Building a minibinder against an alanine acetyltransferase

The target is an alanine acetyltransferase from Bacillus manliponensis, possibly one domain of it.

Target sequence: MQNNILGKDLALVTERLLLRPLKLEDVSDVFDYASNSNIATYTVWEVHETIHESEQFVKSILNQYEKTEMAAYGIELKKERKIVGTCGFITYDKHNHKAELAYALSPKYWGKGLAIEAAKAWVKYGFEELGLNRIEAGCHAGNFSSEKVMKRLGMRYEGTLRKDMFVKGKYRDTKVYAILKEDYKEEV
Starting minibinder, the first template: DKIDIFRSEENRKAIYDMFERELRKIKSEDGLKVLEKFRKAKDPEENYKLFKELSYFLMTRIL

Here is the predicted structure of the unmutated complex.
Amino acid sequence: MQNNILGKDLALVTERLLLRPLKLEDVSDVFDYASNSNIATYTVWEVHETIHESEQFVKSILNQYEKTEMAAYGIELKKERKIVGTCGFITYDKHNHKAELAYALSPKYWGKGLAIEAAKAWVKYGFEELGLNRIEAGCHAGNFSSEKVMKRLGMRYEGTLRKDMFVKGKYRDTKVYAILKEDYKEEV
Amino acid sequence: DKIDIFRSEENRKAIYDMFERELRKIKSEDGLKVLEKFRKAKDPEENYKLFKELSYFLMTRIL
Repeated sequence: MQNNILGKDLALVTERLLLRPLKLEDVSDVFDYASNSNIATYTVWEVHETIHESEQFVKSILNQYEKTEMAAYGIELKKERKIVGTCGFITYDKHNHKAELAYALSPKYWGKGLAIEAAKAWVKYGFEELGLNRIEAGCHAGNFSSEKVMKRLGMRYEGTLRKDMFVKGKYRDTKVYAILKEDYKEEV
Repeated sequence: DKIDIFRSEENRKAIYDMFERELRKIKSEDGLKVLEKFRKAKDPEENYKLFKELSYFLMTRIL
């Protein structure tokens, strides 16, 4: 299966993480984090009440891997061999050499630097292997934890889109961040 | 009440427009097919069920 430029069966490896495509056997791990009410505070989607809902998500992303150039990968915590979230490029604009980065992490694993570790791997891949010039990310204006990740990635604030999305009965503002190739330094 | 959101035509249009934009960004043809069913749905309970299906395509992002 190839949904990005990593090629068939390739993955990104970090100190603690393996970033790889989701698989059907990951449904139980996905349900574990998708059923935690804390993850859905700022999401479009509602917490999963049944494992069947998590199965539907995994099937949908497997289909996206088949039909699109980019979809987010699973975050596997190597020590536990457990999927604990997703991270990767969710849009890819080849003509303009830019992509949008997104991430979601199980609330059980917050505060350990795992989201930024995963996101840094994708930023490195985007600039060094894909030849991107620009990597974007966005978050709900009230999602300070997600904003903190973007700042720690070295992204710069570019603006707030007022009433950008209608989510769970309310219009929500989106903060936009980006990092450019010229601001990126390869880590030693 | 989560279903009450879908009783308003204005809310349904706002939800439709948001999903259309996001699903086109990720190039989800299957998501867009579900979205057409959402547009044609005849009652708020069906809209809510289809909304949940639509949301599965966007689960890789926290906002």

Every structure and every binding outcome described here is a prediction computed from modelled complexes of target and binder; none has been measured.

The first mutant has histidine in place of Phe51, in the binder's fourth helix. By the score it is level with the template, which stays as it was. Phe51 only grazes the target's Val44 and Glu46, and His51 has no more than a light touch on Val44. Since neither side chain is firmly engaged, the mutation probably has little to gain or lose here.

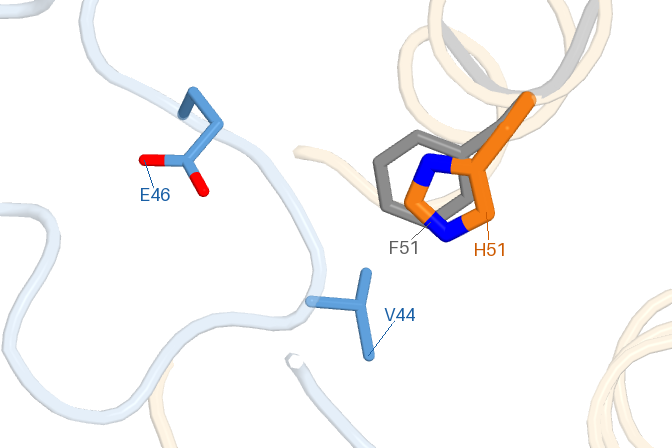
Histidine in place of Phe51 (new side chain orange, old one gray), with the target's Val44 and Glu46 in blue. Throughout, dashed lines are the polar contacts of just the one model drawn; a bond that most other predictions lack is treated as absent in the text.

In the next mutant, leucine stands in place of Lys52, also in helix 4. The modelled interaction is about as strong as before, and the template is kept. Lys52 forms a salt bridge with the target's Glu53; Leu52 cannot, and lies against Glu46 instead. The lost charge pairing costs little in the prediction, perhaps because this one ion pair contributes only modestly.

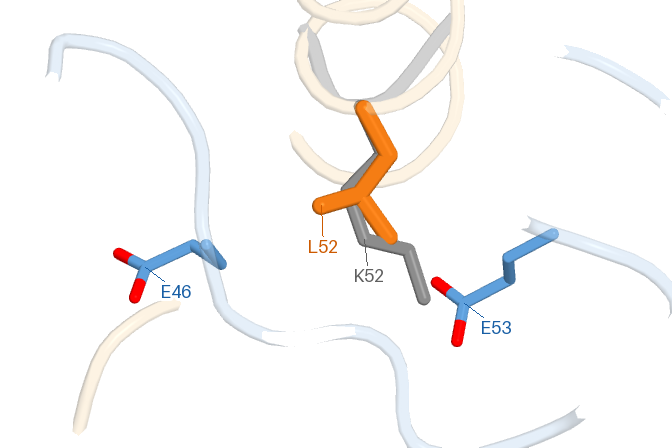
Leucine in place of Lys52, with the target's Glu46 and Glu53.

Two mutations come together next, at the binder's C-terminal end: methionine in place of Ile62 and valine in place of Leu63. The pair is predicted to bind about as well as the template, which is not replaced. Ile62 packs against the target's Ile39, Thr43 and Ala104, whereas Met62 keeps only Ala104. Leu63 contacts Met165 and makes a backbone hydrogen bond to Asn143; Val63 has only light touches in that area. These losses would suggest a weaker complex, so the contacts do not explain the even result.

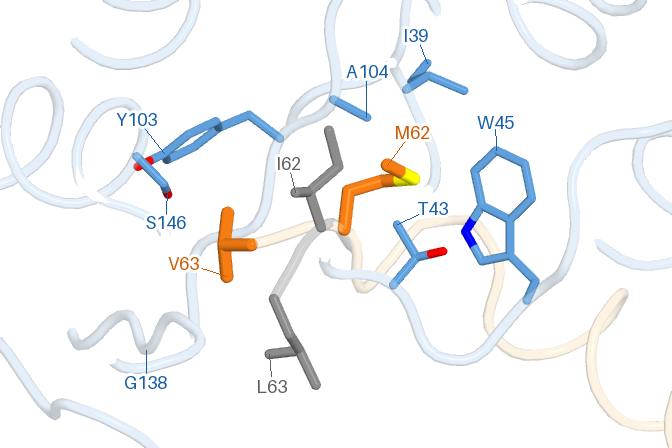
Methionine in place of Ile62 and valine in place of Leu63, with target residues including Ile39, Thr43, Ala104 and Ser146.

The following mutant carries glycine in place of Ser55, on the face of helix 4 that meets the target's Trp45. It is superior to the template by the score and becomes the new template. Ser55 packs against Trp45, while Gly55, with no side chain, has only slight contact with it. Elsewhere, the binder's Phe51 now settles against Glu46 and Ile5 loses its contact with Gly169. A likely reason for the gain is that the smaller residue relieves crowding beside the bulky indole.

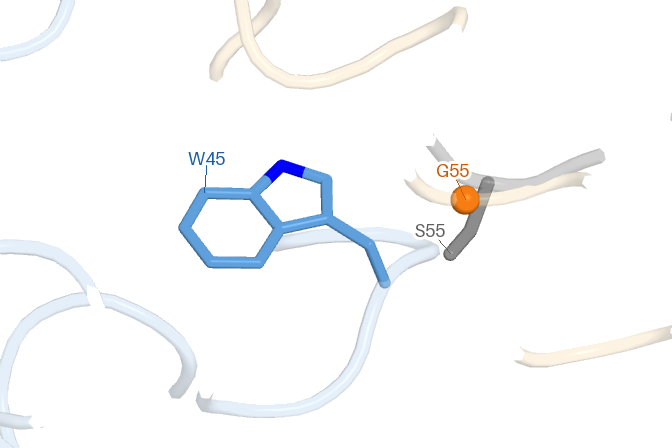
Glycine in place of Ser55, with the target's Trp45.

Next come alanine in place of Met59 and phenylalanine in place of Thr60, neighbours in the loop after helix 4. The modelled interaction gets stronger, and both mutations are carried into the template. Met59 touches the target's Trp45, His48 and Phe57; Ala59 gives up only His48. Thr60 sits against Phe57, Ala72 and Thr86. Phe60 reaches Phe57, Ile61, Ala72 and Ile90, and its backbone hydrogen bonds to Thr86. The larger aromatic ring plausibly suits this greasy pocket better than threonine, but the pair was tested together, so neither mutation can claim the gain alone.

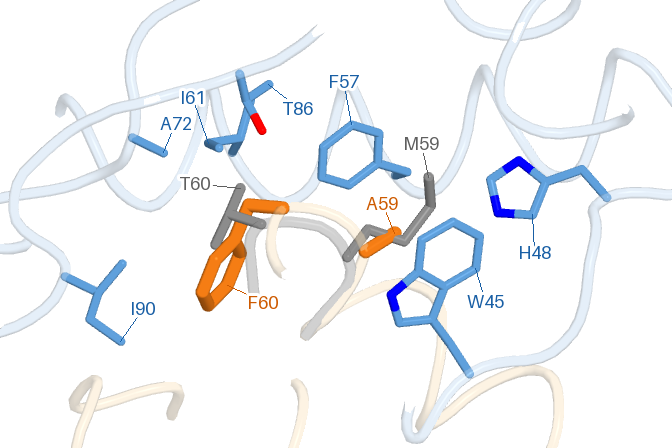
Alanine in place of Met59 and phenylalanine in place of Thr60, with target residues including Trp45, Phe57, Ala72 and Ile90.

Another double mutant places alanine at Ile62 and tyrosine at Leu63. It is predicted to bind worse, so the template stands. Ile62 packs against the target's Ile39, Tyr42, Thr43 and Ala104; Ala62 retains only Ala104, along with the backbone hydrogen bond to Tyr103. Tyr63 keeps the backbone pairing with Tyr42 and His140 but loses the hydrogen bond to Asn143. The shrunken hydrophobic side chain at 62 may well be the larger cost, though this mutant cannot separate the two.

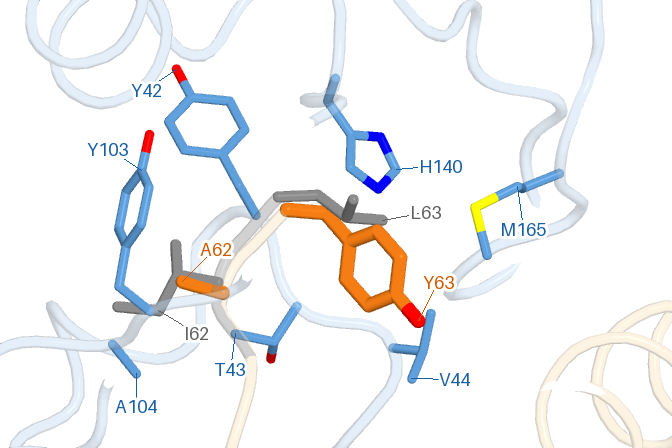
Alanine in place of Ile62 and tyrosine in place of Leu63, with target residues including Tyr42, Thr43, Ala104 and Met165.

Glutamine in place of Phe60 is tried next. This mutant is inferior by the score, and Phe60 stays in the template. Gln60 still touches the target's Phe57, Ile61, Ala72 and Ile90, keeps the backbone hydrogen bond to Thr86, and adds a side-chain hydrogen bond to the backbone of Ala72. The contact list is, if anything, longer. The probable difference is one of kind: a polar amide is a poorer match than an aromatic ring for mostly hydrophobic surroundings.

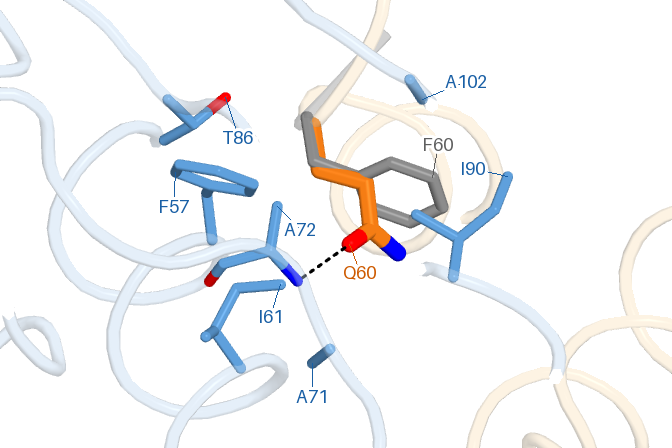
Glutamine in place of Phe60, with target residues including Phe57, Ile61, Ala72 and Ile90.

The next mutant combines valine in place of Ile26, near the end of helix 2, with asparagine in place of Ser28, in the loop that follows. No real change is predicted in binding, and the template is retained. Val26 keeps the backbone hydrogen bond to the target's Gln64 and adds contact with Ile90. Ser28 only brushes Gln64, whereas Asn28 packs on it and hydrogen bonds to Ser60. Such additions at a polar edge are perhaps worth little.

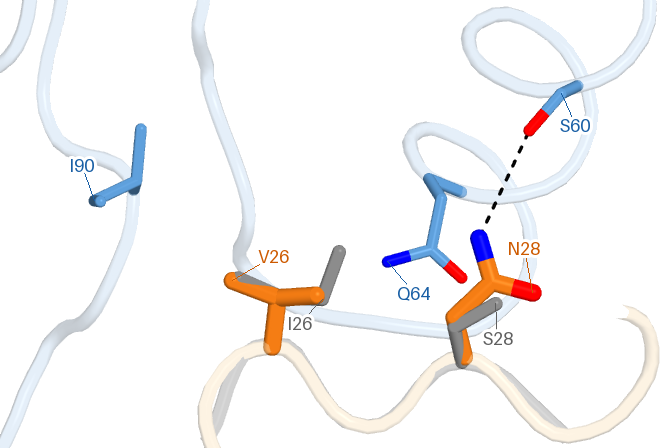
Valine in place of Ile26 and asparagine in place of Ser28, with the target's Ser60, Gln64 and Ile90.

Aspartate in place of Ala14, in helix 2, is now paired with serine in place of Phe60. The modelled interaction becomes much weaker, and the template is unchanged. Asp14 still rests on the target's Phe166 and gains a hydrogen bond to Tyr171. Ser60, however, has only faint contact with the pocket that Phe60 fills, and the backbone hydrogen bond to Thr86 is gone. Ile26 and Tyr56 also lose their hydrogen bonds to Gln64 and Glu53. Emptying the pocket is a reasonable suspect, but a buried charge at 14 could contribute too.

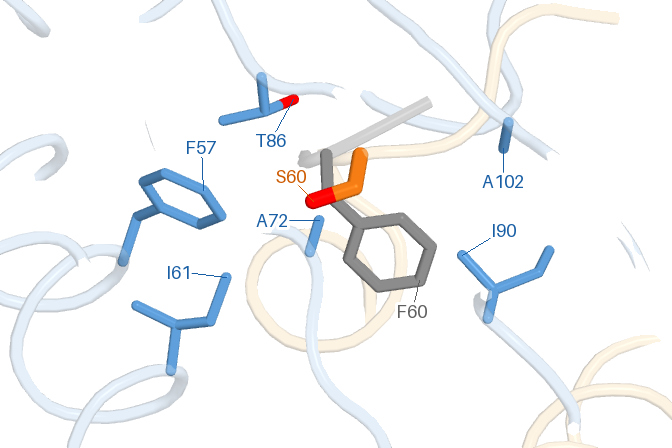
Serine in place of Phe60, from the mutant that also carries aspartate in place of Ala14, with target residues including Phe57, Ala72, Thr86 and Ile90.

In the next mutant glutamate takes the place of Lys33, in helix 3. The score barely separates it from the template, which remains. Neither Lys33 nor Glu33 has any steady contact with the target, so even a full reversal of charge has little to act on.

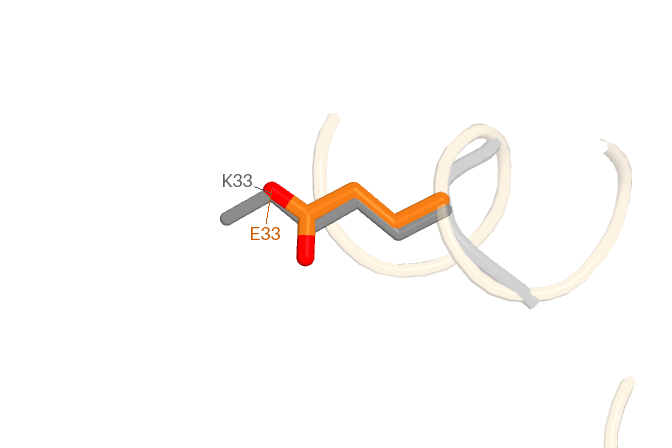
Glutamate in place of Lys33, with no target residue close enough to be drawn.

Two tyrosines follow, one in place of Ile26 and one in place of Leu63. Predicted binding is much as before, and neither mutation is kept. Tyr26 preserves the backbone hydrogen bond to the target's Gln64 and adds contacts with Ile90 and Thr91. Tyr63 keeps its backbone hydrogen bonds to Tyr42, His140 and Asn143, trading contact with Cys139 for Val44 and His140. With the backbone bonds intact at both sites, the side chains seem to be interchangeable, at least as a pair.

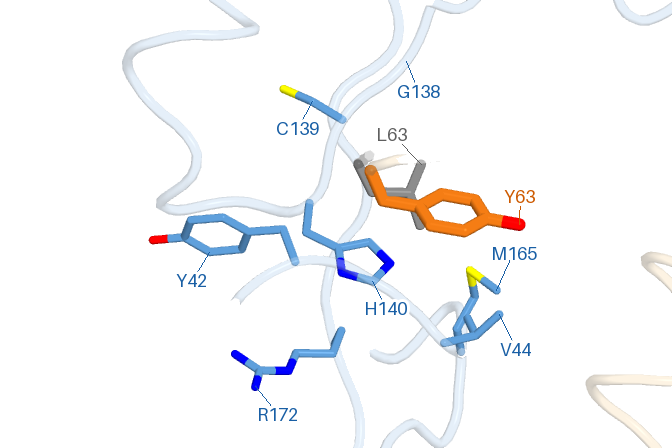
Tyrosine in place of Leu63, from the mutant that also carries tyrosine in place of Ile26, with target residues including Tyr42, Val44, His140 and Met165.

Tryptophan in place of Tyr56, in helix 4, makes the next mutant. It is neither clearly superior nor clearly inferior, and the template keeps its tyrosine. Both residues hydrogen bond to the target's Glu53 and pack on Glu53 and Gln56. One polar aromatic side chain apparently does the work of the other.

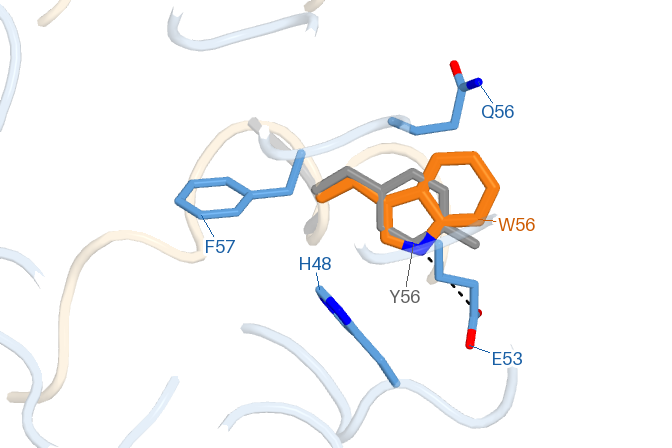
Tryptophan in place of Tyr56, with the target's His48, Glu53, Gln56 and Phe57.

Proline in place of Ile62 is the next mutation. The mutant is predicted to bind far worse, and the template holds. Ile62 lies against the target's Ile39, Tyr42, Thr43 and Ala104 and shares a backbone hydrogen bond with Tyr103. Pro62 loses all of these and touches only Ala102. Proline has no backbone NH to give and a rigid ring, so both the hydrophobic fit and the strand-like pairing probably suffer.

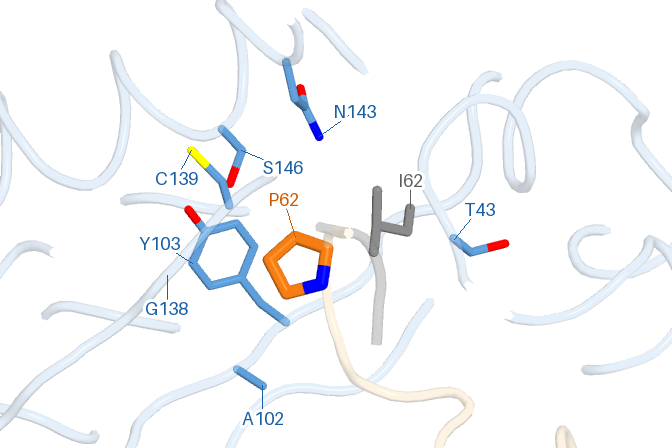
Proline in place of Ile62, with target residues including Thr43, Ala102, Tyr103 and Asn143.

Proline is also tried in place of Ala59. By the score this mutant is far inferior, so Ala59 remains. Ala59 packs on the target's Trp45 and Phe57; Pro59 leaves both and meets Ala72 instead. The hydrogen bonds from Ile26 to Gln64 and from Tyr56 to Glu53 disappear as well. The stiff ring may force the loop off its path.

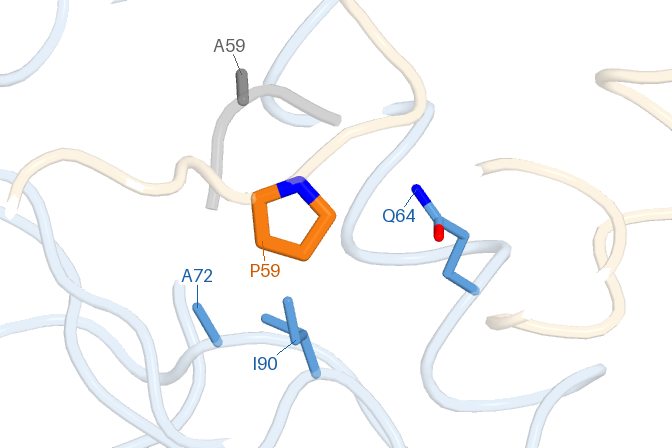
Proline in place of Ala59, the old binder laid onto the new pose, with the target's Gln64, Ala72 and Ile90.

Threonine in place of Gly55 returns a side chain to the spot facing the target's Trp45. The modelled interaction weakens greatly, and glycine is retained. Gly55 hardly meets Trp45, while Thr55 packs on both Val44 and Trp45. More contact thus accompanies a much poorer prediction, which fits the idea that bulk is unwelcome here. Again the hydrogen bonds of Ile26 and Tyr56 are lost.

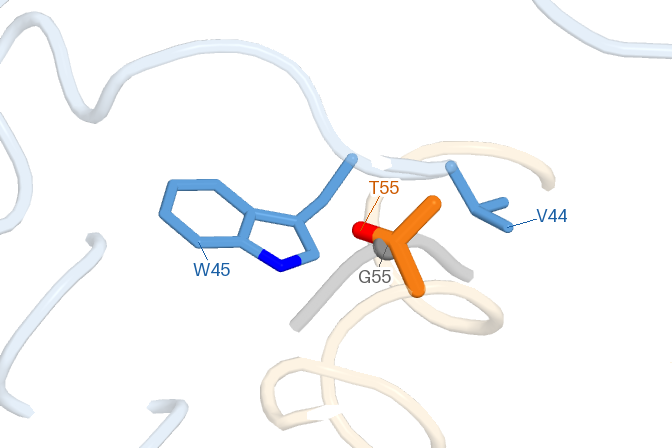
Threonine in place of Gly55, with the target's Val44 and Trp45.

Next, tyrosine stands in place of Ser28, in the loop after helix 2. Predicted binding is far worse, and the template does not change. Ser28 merely skims the target's Gln64; Tyr28 hydrogen bonds to Asn63 and packs on Gln64, Lys67 and Thr68. Despite these local gains, Ile26 and Tyr56 lose their hydrogen bonds to Gln64 and Glu53. The large ring may need more room than this edge offers.

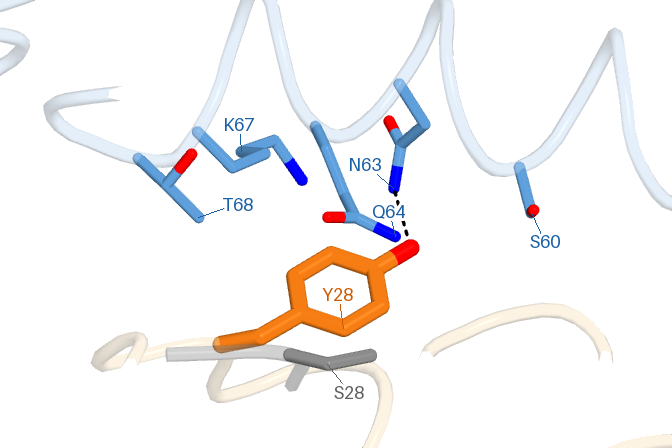
Tyrosine in place of Ser28, with target residues including Asn63, Gln64, Lys67 and Thr68.

A double mutant in helix 2 has lysine in place of Glu22 and histidine in place of Lys25. It is much inferior by the score, and neither mutation is adopted. Lys22 still packs on the target's Met165 and gains a salt bridge with Asp164. His25 keeps its contact with Thr91 but replaces the salt bridge to Glu100 with a hydrogen bond. Losing that charge pairing may matter, although the two mutations cannot be told apart.

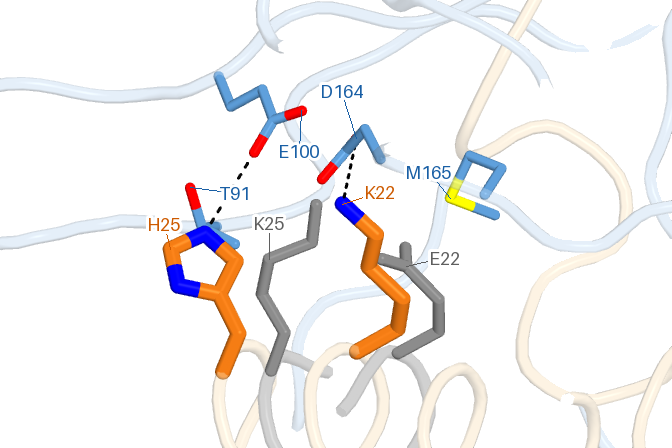
Lysine in place of Glu22 and histidine in place of Lys25, with the target's Thr91, Glu100, Asp164 and Met165.

Methionine in place of Ala59 is then combined with tyrosine in place of Leu63. The pair is predicted to bind worse, and the template is kept. Met59 touches the target's Trp45, His48 and Phe57 and gains a backbone hydrogen bond to Trp45. Tyr63 keeps its backbone hydrogen bonds and packs on Val44 and Met165. Meanwhile Phe60 loses its contact with Phe57, possibly because the longer methionine crowds it.

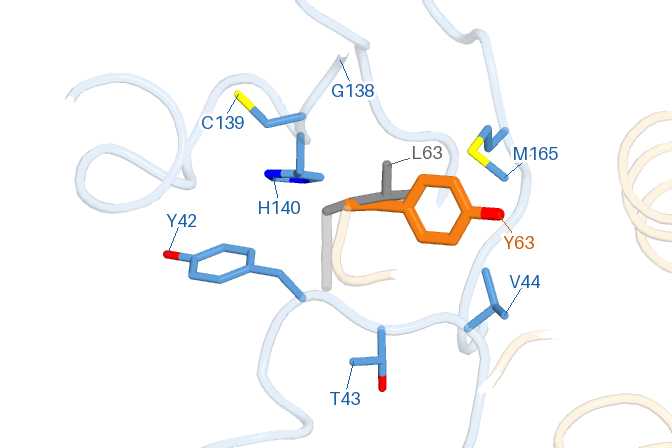
Tyrosine in place of Leu63, from the mutant that also carries methionine in place of Ala59, with target residues including Tyr42, Val44, His140 and Met165.

The best design overall is therefore the template with Gly55, Ala59 and Phe60, predicted to bind far better than the starting minibinder.

Final sequence: DKIDIFRSEENRKAIYDMFERELRKIKSEDGLKVLEKFRKAKDPEENYKLFKELGYFLAFRIL

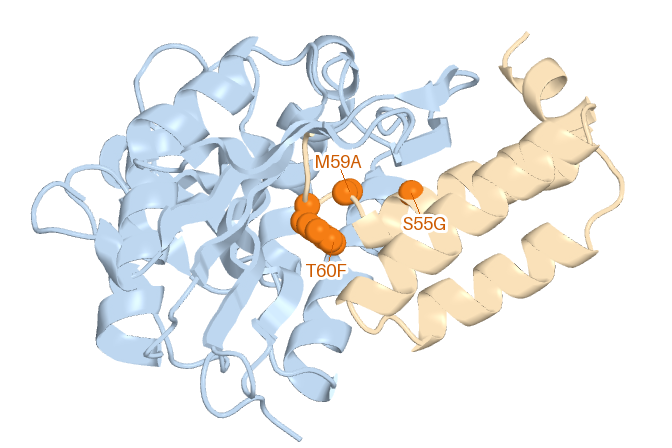
The whole final complex, target pale blue and binder pale orange, with the side chains that differ from the start shown as orange spheres.

Taken together, the predictions favor a binder whose C-terminal end fits closely into the target. Position 60 wants a large aromatic side chain among Phe57, Ile61, Ala72 and Ile90; glutamine alone is worse there, and serine fares badly alongside a second mutation. Position 62 favors a hydrophobic residue of some size that can keep its backbone hydrogen bond to Tyr103. Isoleucine serves well, methionine was tolerated in the starting design, and proline is to be avoided. Position 55, facing Trp45, should stay as small as glycine. Alanine suits position 59, where proline is strongly disfavored and methionine is doubtful, having been tested only with tyrosine at 63. Position 63 is more forgiving, provided its backbone bonds persist.

Elsewhere, Ile26 and Tyr56 accept substitutes that preserve their hydrogen bonds to Gln64 and Glu53. Both bonds vanish in every mutant predicted to be far worse, a useful warning sign though not a proven cause. Position 28 is best kept small, and the charges at 22 and 25 are best left alone, though which of those two matters more is unresolved. Finally, added contacts are no guarantee: threonine at 55 and tyrosine at 28 both gain them and are still predicted to bind much worse.